# Mutating a minibinder against a flavodoxin-like domain

The target is a bacterial flavodoxin-like domain-containing protein.

Target sequence: MKILVVYYSYSGITRRLAEDIALITGGDLREIKPQKPYSFSYNTAVKEAREEIERGYCPPLIQGTESVEDADIIFIGSPNWLKTFAPPVLSFLKAVDLDGKTIIPFCTHGGGGFGRMIEDYKNECKNSIIKEGIALKGDYSFDELKNRLNSNM

Starting binder sequence: DDEEVDRAEEELPGLVLTPKERRVLRRFMRRKGVDVDRLLRDEAEKRQFVPEFTEYFLGSDGYDEADR

Structure prediction before any mutation:
């Protein structure tokens, strides 16, 4: 069984969760990187995120779209941005063939959980098995993560 | 504390907030136990703080609670 852990991270919080998942599961890490990073100015970043998500924009990626054919289980991680995954994740979903794969979503959030993210994965990945997933705040404990992984695997 | 929120808003990049957003920032700072003096002296802390708050805001119930 081959496990891939794919993620986009803006502040590093999602990256830390992806690294912990890979450590526990033995999965391979893969970072999704957009060609143009989002601004580190609060006002600009919020504006960018809002506009892109409202339009369904797919930013060009410079990293992360390698074939997933060899993976059986794919963890896909994103921060929760405005109740869904960040736009670079949408770009990834459109760039790779996920048919027949088991997808375990994970996200970091400030209190909003998954929002509509699971529904959005199901809409984009109609021929994949979408598990319940793991939604955690950035200050999660390692024991909390292990429990949530056991529930998904 | 409104004074700590004012200092953060004035000193951190691109952090110009509506009254509702200031309430979300105050909640975030309290939850994190932010030492404002240390934050404002340390460039690495500043560079980490703003993206973390931005994602907290984008991924929180704060949109709905900030409207209350």
């Amino acid at each position: 069984m081959k496990i891939l852990v794919v993620y986009y991270s803006y502040s590093g919080i999602t990256r830390r969760l992806a690294e912990d998942i890979a450590l526990i599961t033995g999965g391979d890490l893969r970072e999704i990187k957009p060609q143009k990073p989002y601004s580190f100015s609060y006002n600009t970043a919020v504006k960018e995120a809002r506009e892109e998500i409202e339009r369904g924009y797919c930013p060009p990626l410079i990293q992360g779209t390698e074939s997933v054919e060899d993976a059986d289980i794919i963890f896909i991680g994103s921060p929760n941005w405005l109740k869904t995954f960040a736009p670079p994740v949408l770009s990834f979903l459109k760039a790779v063939d996920l048919d027949g794969k088991t997808i375990i979503p994970f996200c970091t959030h400030g209190g909003g959980g998954f929002g509509r993210m699971i529904e959005d994965y199901k809409n984009e990945c109609k021929n994949s098995i979408i598990k319940e997933g793991i939604a955690l705040k950035g200050d999660y404990s390692f024991d909390e993560l292990k429990n949530r992984l056991n529930s998904n695997m | 504390d409104d004074e700590e929120v004012d200092r953060a808003e004035e000193e951190l990049p691109g952090l110009v907030l509506t009254p509702k957003e200031r309430r979300v920032l105050r909640r975030f700072m309290r939850r994190k136990g932010v030492d404002v003096d240390r934050l404002l002296r340390d460039e690495a802390e500043k560079r980490q703080f703003v993206p973390e708050f931005t994602e907290y805001f984008l991924g929180s119930d704060g949109y709905d609670e900030a409207d209350r």

All structures and binding effects described here are computed predictions, not measurements.

## Step 1: Arg31 to Lys

In this model, mutating Arg31 to Lys appears to leave the binder no better or worse at binding the target. Arg31, in the binder's second helix, forms a salt bridge with target Asp139 but also lies against the like-charged target Lys137. Lysine keeps the bridge and clears Lys137, while binder Tyr63 picks up a contact with target Arg50. Either positive side chain seems to serve, and the starting design remains the baseline, the best design so far.

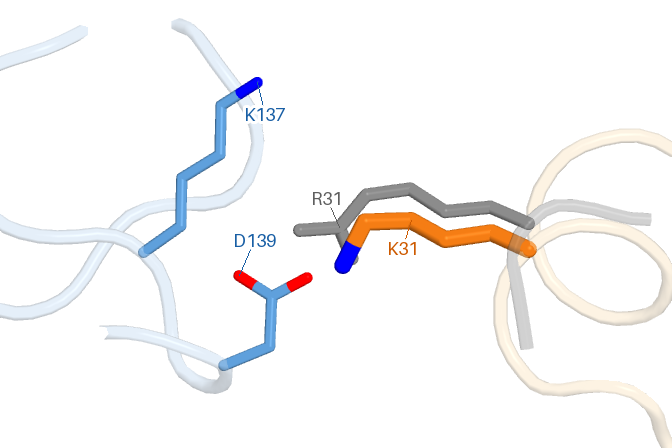
Arg31 to Lys near target Lys137 and Asp139, with the old side chain in gray, the new one in orange and target residues in blue. Each close-up shows one of several predicted models, with close polar atoms joined by dashes; some don't hold up in repeat predictions, and the text doesn't count them.

## Step 2: Glu55 to Asp

Placed in the baseline, Glu55 to Asp is predicted to favor binding. Glu55, in the binder's fourth helix, touches target Tyr10 and Pro79 and hydrogen-bonds to target Ser11 and Trp81. Aspartate, one methylene shorter, gives up Pro79, keeps the rest and adds a hydrogen bond to the Ser11 backbone. The shorter, less flexible side chain probably holds its carboxylate in a better position among these donors. Asp55 joins the baseline.

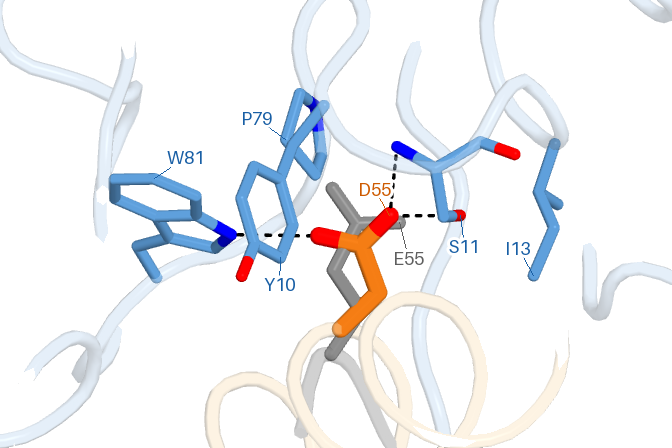
Glu55 to Asp among target Tyr10, Ser11, Ile13, Pro79 and Trp81.

## Step 3: Glu21 to Val and Ser60 to Leu

According to the prediction, the variant with Glu21 to Val and Ser60 to Leu binds much as the baseline does. Glu21, in the second helix, both rests against target Tyr42 and hydrogen-bonds to it, whereas valine can only rest against it. In the loop after the fourth helix, Leu60 touches target Gly110 just as serine does. Binder Gly14 also shifts its backbone hydrogen bond from target Asn43 to Tyr42. The mutations may each be harmless or may offset one another, and neither is kept.

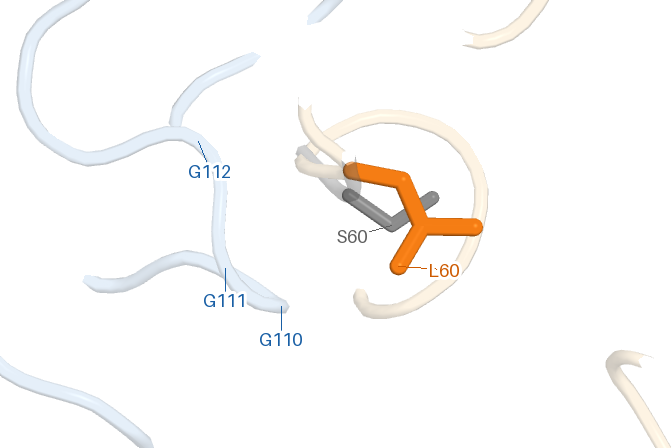
Ser60 to Leu beside target Gly110, Gly111 and Gly112.

## Step 4: Asp61 to Pro

Upon mutation of Asp61 to Pro, the modelled complex forms about as readily as before. This loop position touches target Gly111 with either residue, and binder Tyr63 gains a contact with target Val46. Proline removes a charge and restricts the backbone, but the loop appears to need neither change. The baseline keeps Asp61.

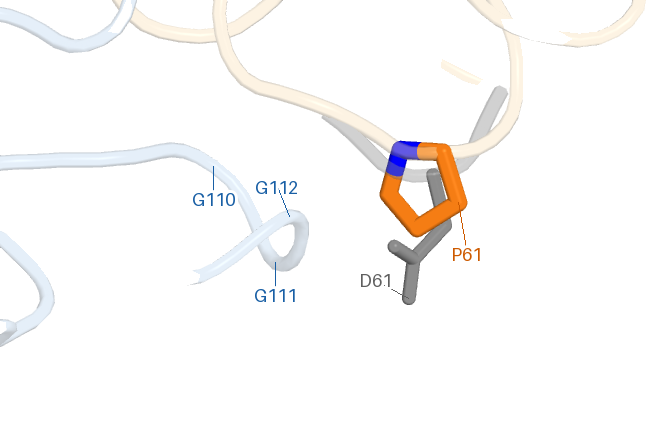
Asp61 to Pro beside target Gly110, Gly111 and Gly112.

## Step 5: Thr54 to Val

For Thr54 to Val, the predicted change in binding is negligible. Thr54, in the fourth helix, sits against target Tyr10 and Tyr42. Valine has nearly the same shape, with a methyl in place of the hydroxyl, and it keeps those contacts while also reaching target Ala45. Shape may therefore matter more here than polarity. Thr54 stays.

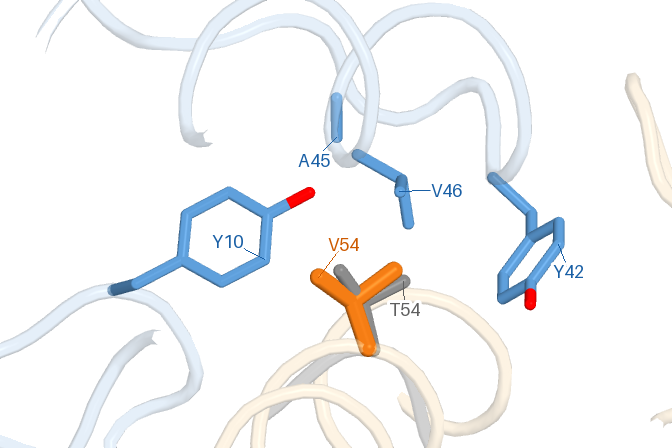
Thr54 to Val among target Tyr10, Tyr42, Ala45 and Val46.

## Step 6: Leu58 to Glu

In the model, Leu58 to Glu appears to leave the binder far worse at binding the target. Leu58, at the end of the fourth helix, nestles among target Val46, Trp81 and Leu82, and its backbone hydrogen-bonds to that of Leu82. The glutamate variant cannot be placed reliably on the target, so its contacts are unknown. The likely cause is that a carboxylate in this hydrophobic patch must shed water with no opposite charge to compensate. Leu58 is retained.

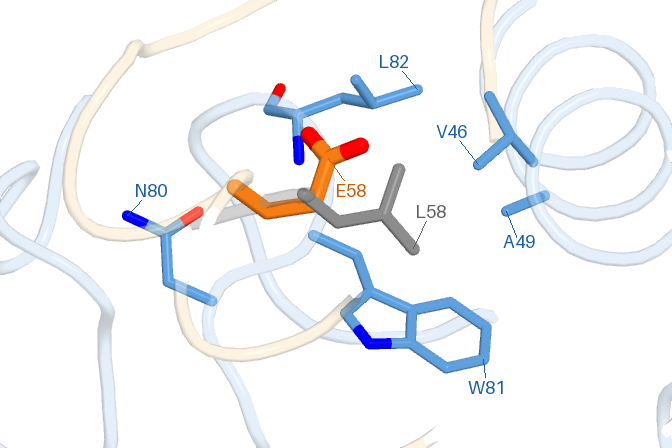
Leu58 to Glu, laid onto the baseline pose, with target Val46, Ala49, Asn80, Trp81 and Leu82.

## Step 7: Arg47 to His and Tyr56 to Phe

Introduced together, Arg47 to His and Tyr56 to Phe seem highly unfavorable to predicted binding. Both positions lie in the fourth helix, where Arg47 only grazes target Phe40 and Tyr56 leans on target Gly110. Histidine is shorter than arginine and mostly uncharged, and phenylalanine lacks the tyrosine hydroxyl. The variant has no dependable binding position, and these modest contacts do not explain so large a loss. Neither mutation can be blamed alone, and both are dropped.

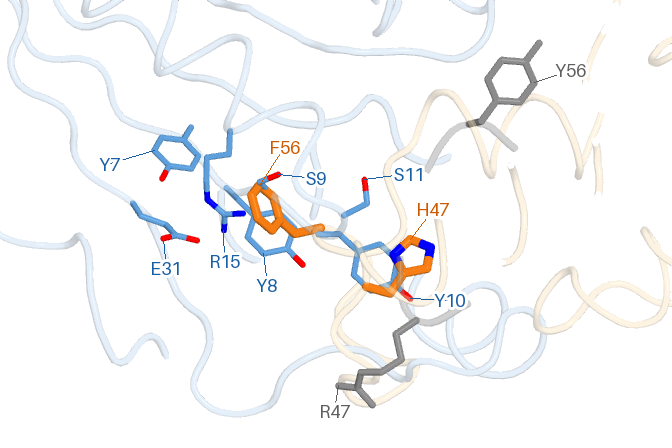
Tyr56 to Phe and Arg47 to His, laid onto the baseline pose, with target residues including Tyr10, Ser11 and Arg15.

## Step 8: Arg47 to His and Glu65 to Leu

The variant combining Arg47 to His with Glu65 to Leu is predicted to bind far worse than the baseline. Glu65, in the binder's tail loop, has no lasting contact with the target, and again the model cannot settle on a bound arrangement. His47 is shared with step 7, which makes it the leading suspect, although it is never tested alone. Arginine may support the binder's own helix, since it favors helices more than histidine does. The baseline is unchanged.

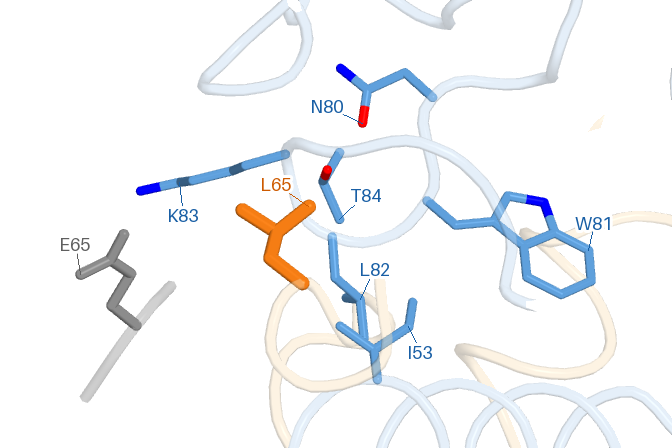
Glu65 to Leu, laid onto the baseline pose, with target Ile53 and Asn80 through Thr84.

## Step 9: Leu15 to Met and Pro51 to Met

With Leu15 to Met and Pro51 to Met, the modelled complex forms more readily. Met15, in the loop after the first helix, lies against target Tyr42 as leucine does. In the fourth helix, Pro51 touches target Tyr10 and Ser11, and the longer methionine extends to target Phe40 as well. Binder Pro13 also gains a backbone hydrogen bond with Tyr42.

Replacing proline restores a backbone NH and may steady the helix, while the flexible Met15 may let its loop settle around Tyr42. The credit cannot be divided, and both mutations enter the baseline.

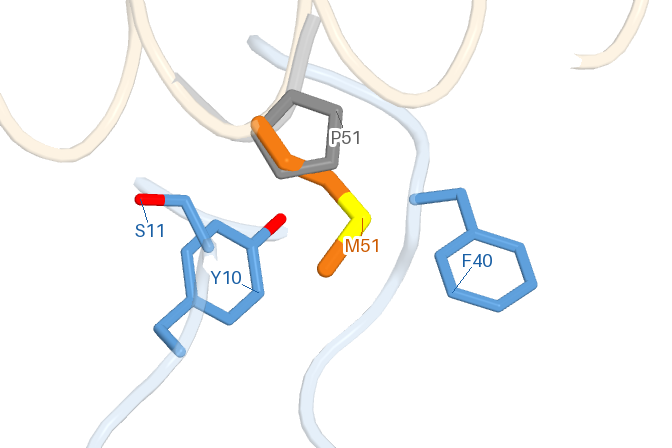
Pro51 to Met against target Tyr10, Ser11 and Phe40.

## Step 10: Asp61 to Pro

On the updated baseline, Asp61 to Pro brings no appreciable change in predicted binding. Asp61 now makes no persistent contact with the target, whereas proline touches target Gly111. That touch seems to be worth little, in agreement with step 4, and the mutation is not adopted.

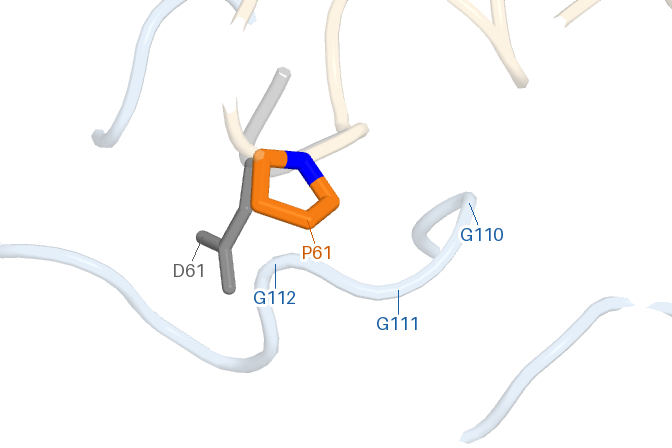
Asp61 to Pro near target Gly110, Gly111 and Gly112.

## Step 11: Glu10 to Ala and Asp61 to Pro

In this model, pairing Glu10 to Ala with Asp61 to Pro leaves binding about where it was. Position 10, in the first helix, stays clear of the target with either residue. Pro61 meets target Gly111 and Gly112, binder Ser60 hydrogen-bonds to the backbone of target Gly110, and binder Asp64 forms a salt bridge with target Lys83. These additions bring no evident gain, perhaps because polar contacts on an exposed loop compete with water. Neither mutation is carried forward.

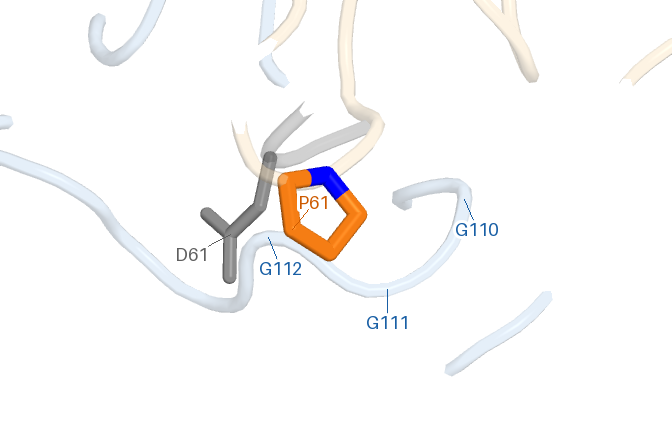
Asp61 to Pro alongside target Gly110, Gly111 and Gly112.

## Step 12: Phe53 to Trp

Phe53 to Trp, when placed in the baseline, seems inconsequential for predicted binding. Either aromatic ring reaches from the fourth helix to target Tyr42. With the bulkier tryptophan, binder Tyr56 gains a hydrogen bond to the backbone of target Gly110, while binder Leu58 loses touch with target Ala49. The site apparently accommodates a larger ring without rewarding it, so Phe53 stays.

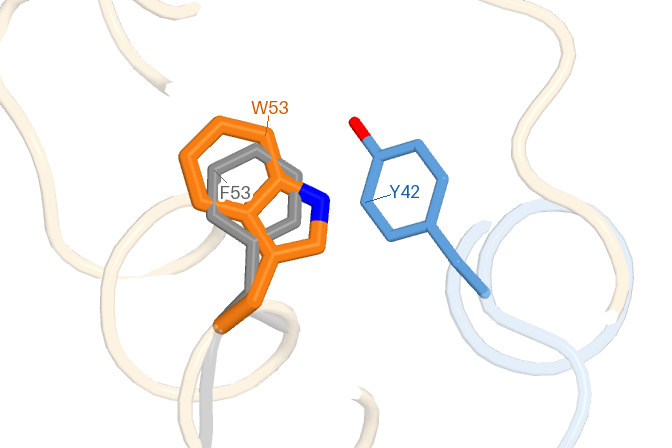
Phe53 to Trp next to target Tyr42.

## Step 13: Glu21 to Lys

According to the prediction, the Glu21 to Lys variant binds worse than the baseline. Lysine reverses the charge, loses the hydrogen bond to target Tyr42 and only brushes that residue. The neighboring binder loop changes too, with Val16 losing its backbone hydrogen bond to target Asn43 and Gly14 forming a new one to the same residue. Glu21 may help hold Tyr42 and this loop in register, and it is retained.

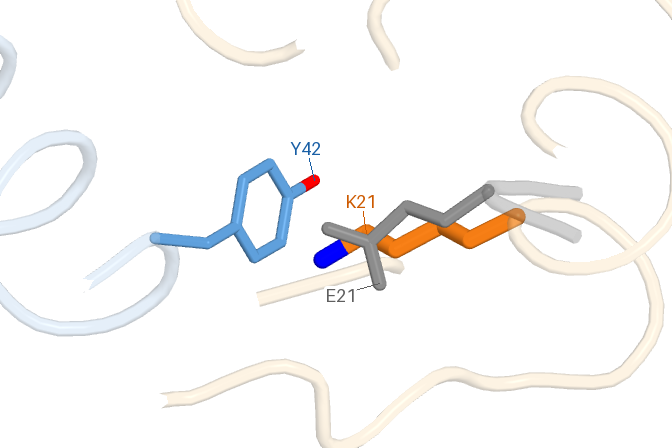
Glu21 to Lys next to target Tyr42.

## Step 14: Glu21 to Leu

Upon mutation of Glu21 to Leu, the complex is predicted to form less readily. Leucine stays in contact with target Tyr42 but cannot hydrogen-bond to it, and the bond to target Asn43 again passes from binder Val16 to Gly14. Positive charge is thus not needed to produce the loss.

The missing bond to Tyr42 is unlikely to be the whole explanation either, because Val21 is tolerated in step 3, albeit with a second mutation and an earlier baseline. That variant keeps the Val16 bond, so the loop's arrangement may be what matters. Glu21 stays.

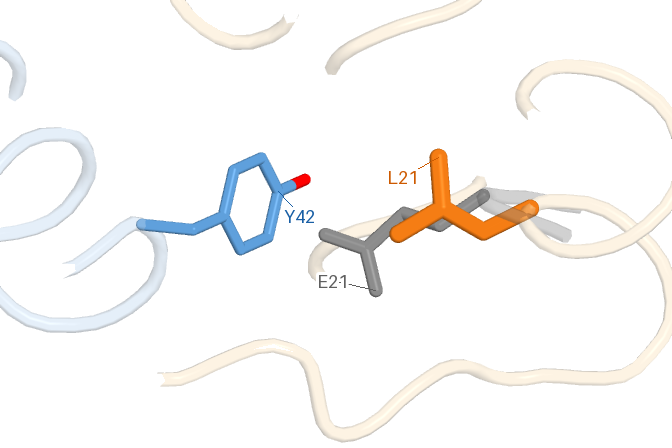
Glu21 to Leu next to target Tyr42.

## Step 15: Met51 to Ser

The computed effect of Met51 to Ser on binding is negligible. Serine still touches target Tyr10 and Ser11 but falls short of target Phe40. Reaching Phe40 from this position therefore seems dispensable, and the gain in step 9 more plausibly comes from removing proline, from Met15 or from both. The baseline keeps Met51.

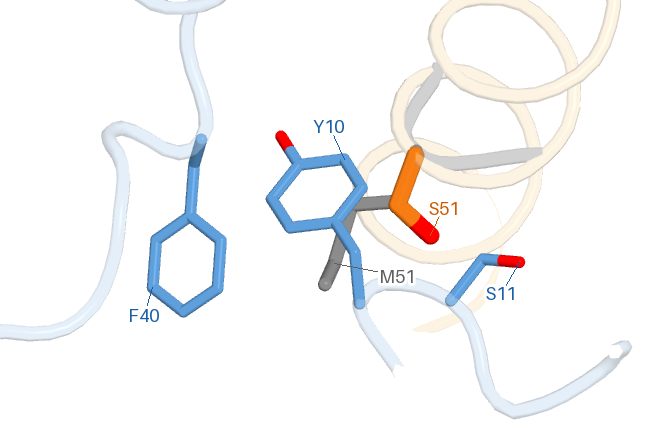
Met51 to Ser with target Tyr10, Ser11 and Phe40.

## Step 16: Glu21 to Ile and Met51 to Gln

In the model, Glu21 to Ile together with Met51 to Gln appears to make the binder worse at binding the target. Glutamine preserves methionine's contacts with target Tyr10, Ser11 and Phe40. Isoleucine loses the hydrogen bond to target Tyr42 and scarcely reaches it, and binder Val16 once more cedes its bond with target Asn43 to Gly14. The resemblance to steps 13 and 14 points to position 21, though Gln51 cannot be ruled out. Neither mutation is kept.

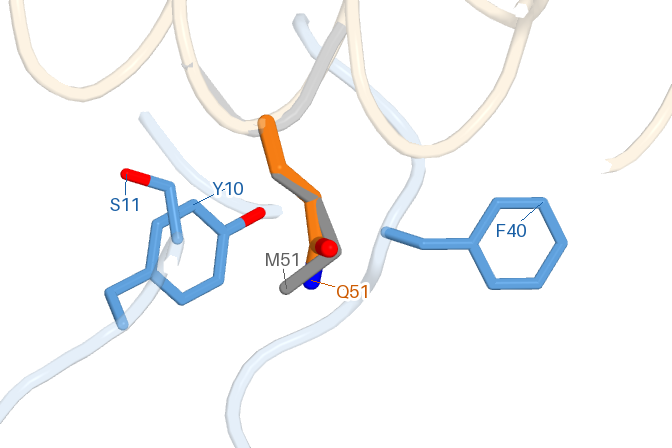
Met51 to Gln with target Tyr10, Ser11 and Phe40.

## The final design

The best design is the baseline set in step 9. It carries Leu15 to Met, Pro51 to Met and Glu55 to Asp, and is predicted, with a confidently modelled interface, to bind better than the starting design.

Final binder sequence: DDEEVDRAEEELPGMVLTPKERRVLRRFMRRKGVDVDRLLRDEAEKRQFVMEFTDYFLGSDGYDEADR

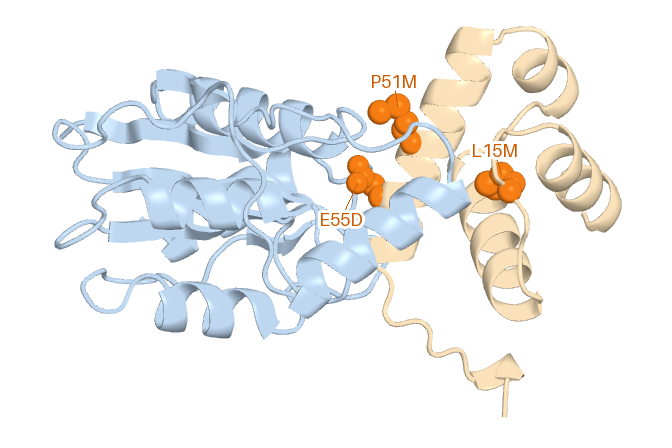
The final complex, with the target in pale blue, the binder in pale orange and side chains that differ from the start as orange spheres.

## What the target wants from a binder

The predictions favor an interface carried by the binder's fourth helix. Position 55 does best with aspartate, whose short side chain hydrogen-bonds to target Ser11 and Trp81. Position 58 calls for a hydrophobic residue such as leucine against target Val46, Ala49, Trp81 and Leu82. Beside it, binder Gly59 makes backbone hydrogen bonds to target Asn80, Gly110 and Gly112, though it is never varied.

Target Tyr42 is the other focus. The favored design surrounds it with binder Met15, Leu17, Val50, Phe53, Thr54 and Phe57, adds a hydrogen bond from Glu21, and keeps the backbone of binder Val16 bonded to target Asn43. Methionines at binder positions 15 and 51 are favored as a pair, although serine also serves at 51. There is similar latitude for either positive residue at 31, either tested aromatic at 53, and threonine or valine at 54, while extra contacts from the tail loop bring no predicted gain.

The predictions argue most strongly against glutamate at binder position 58 and against His47, at least in the pairings tried. They also disfavor lysine, leucine and probably isoleucine in place of Glu21.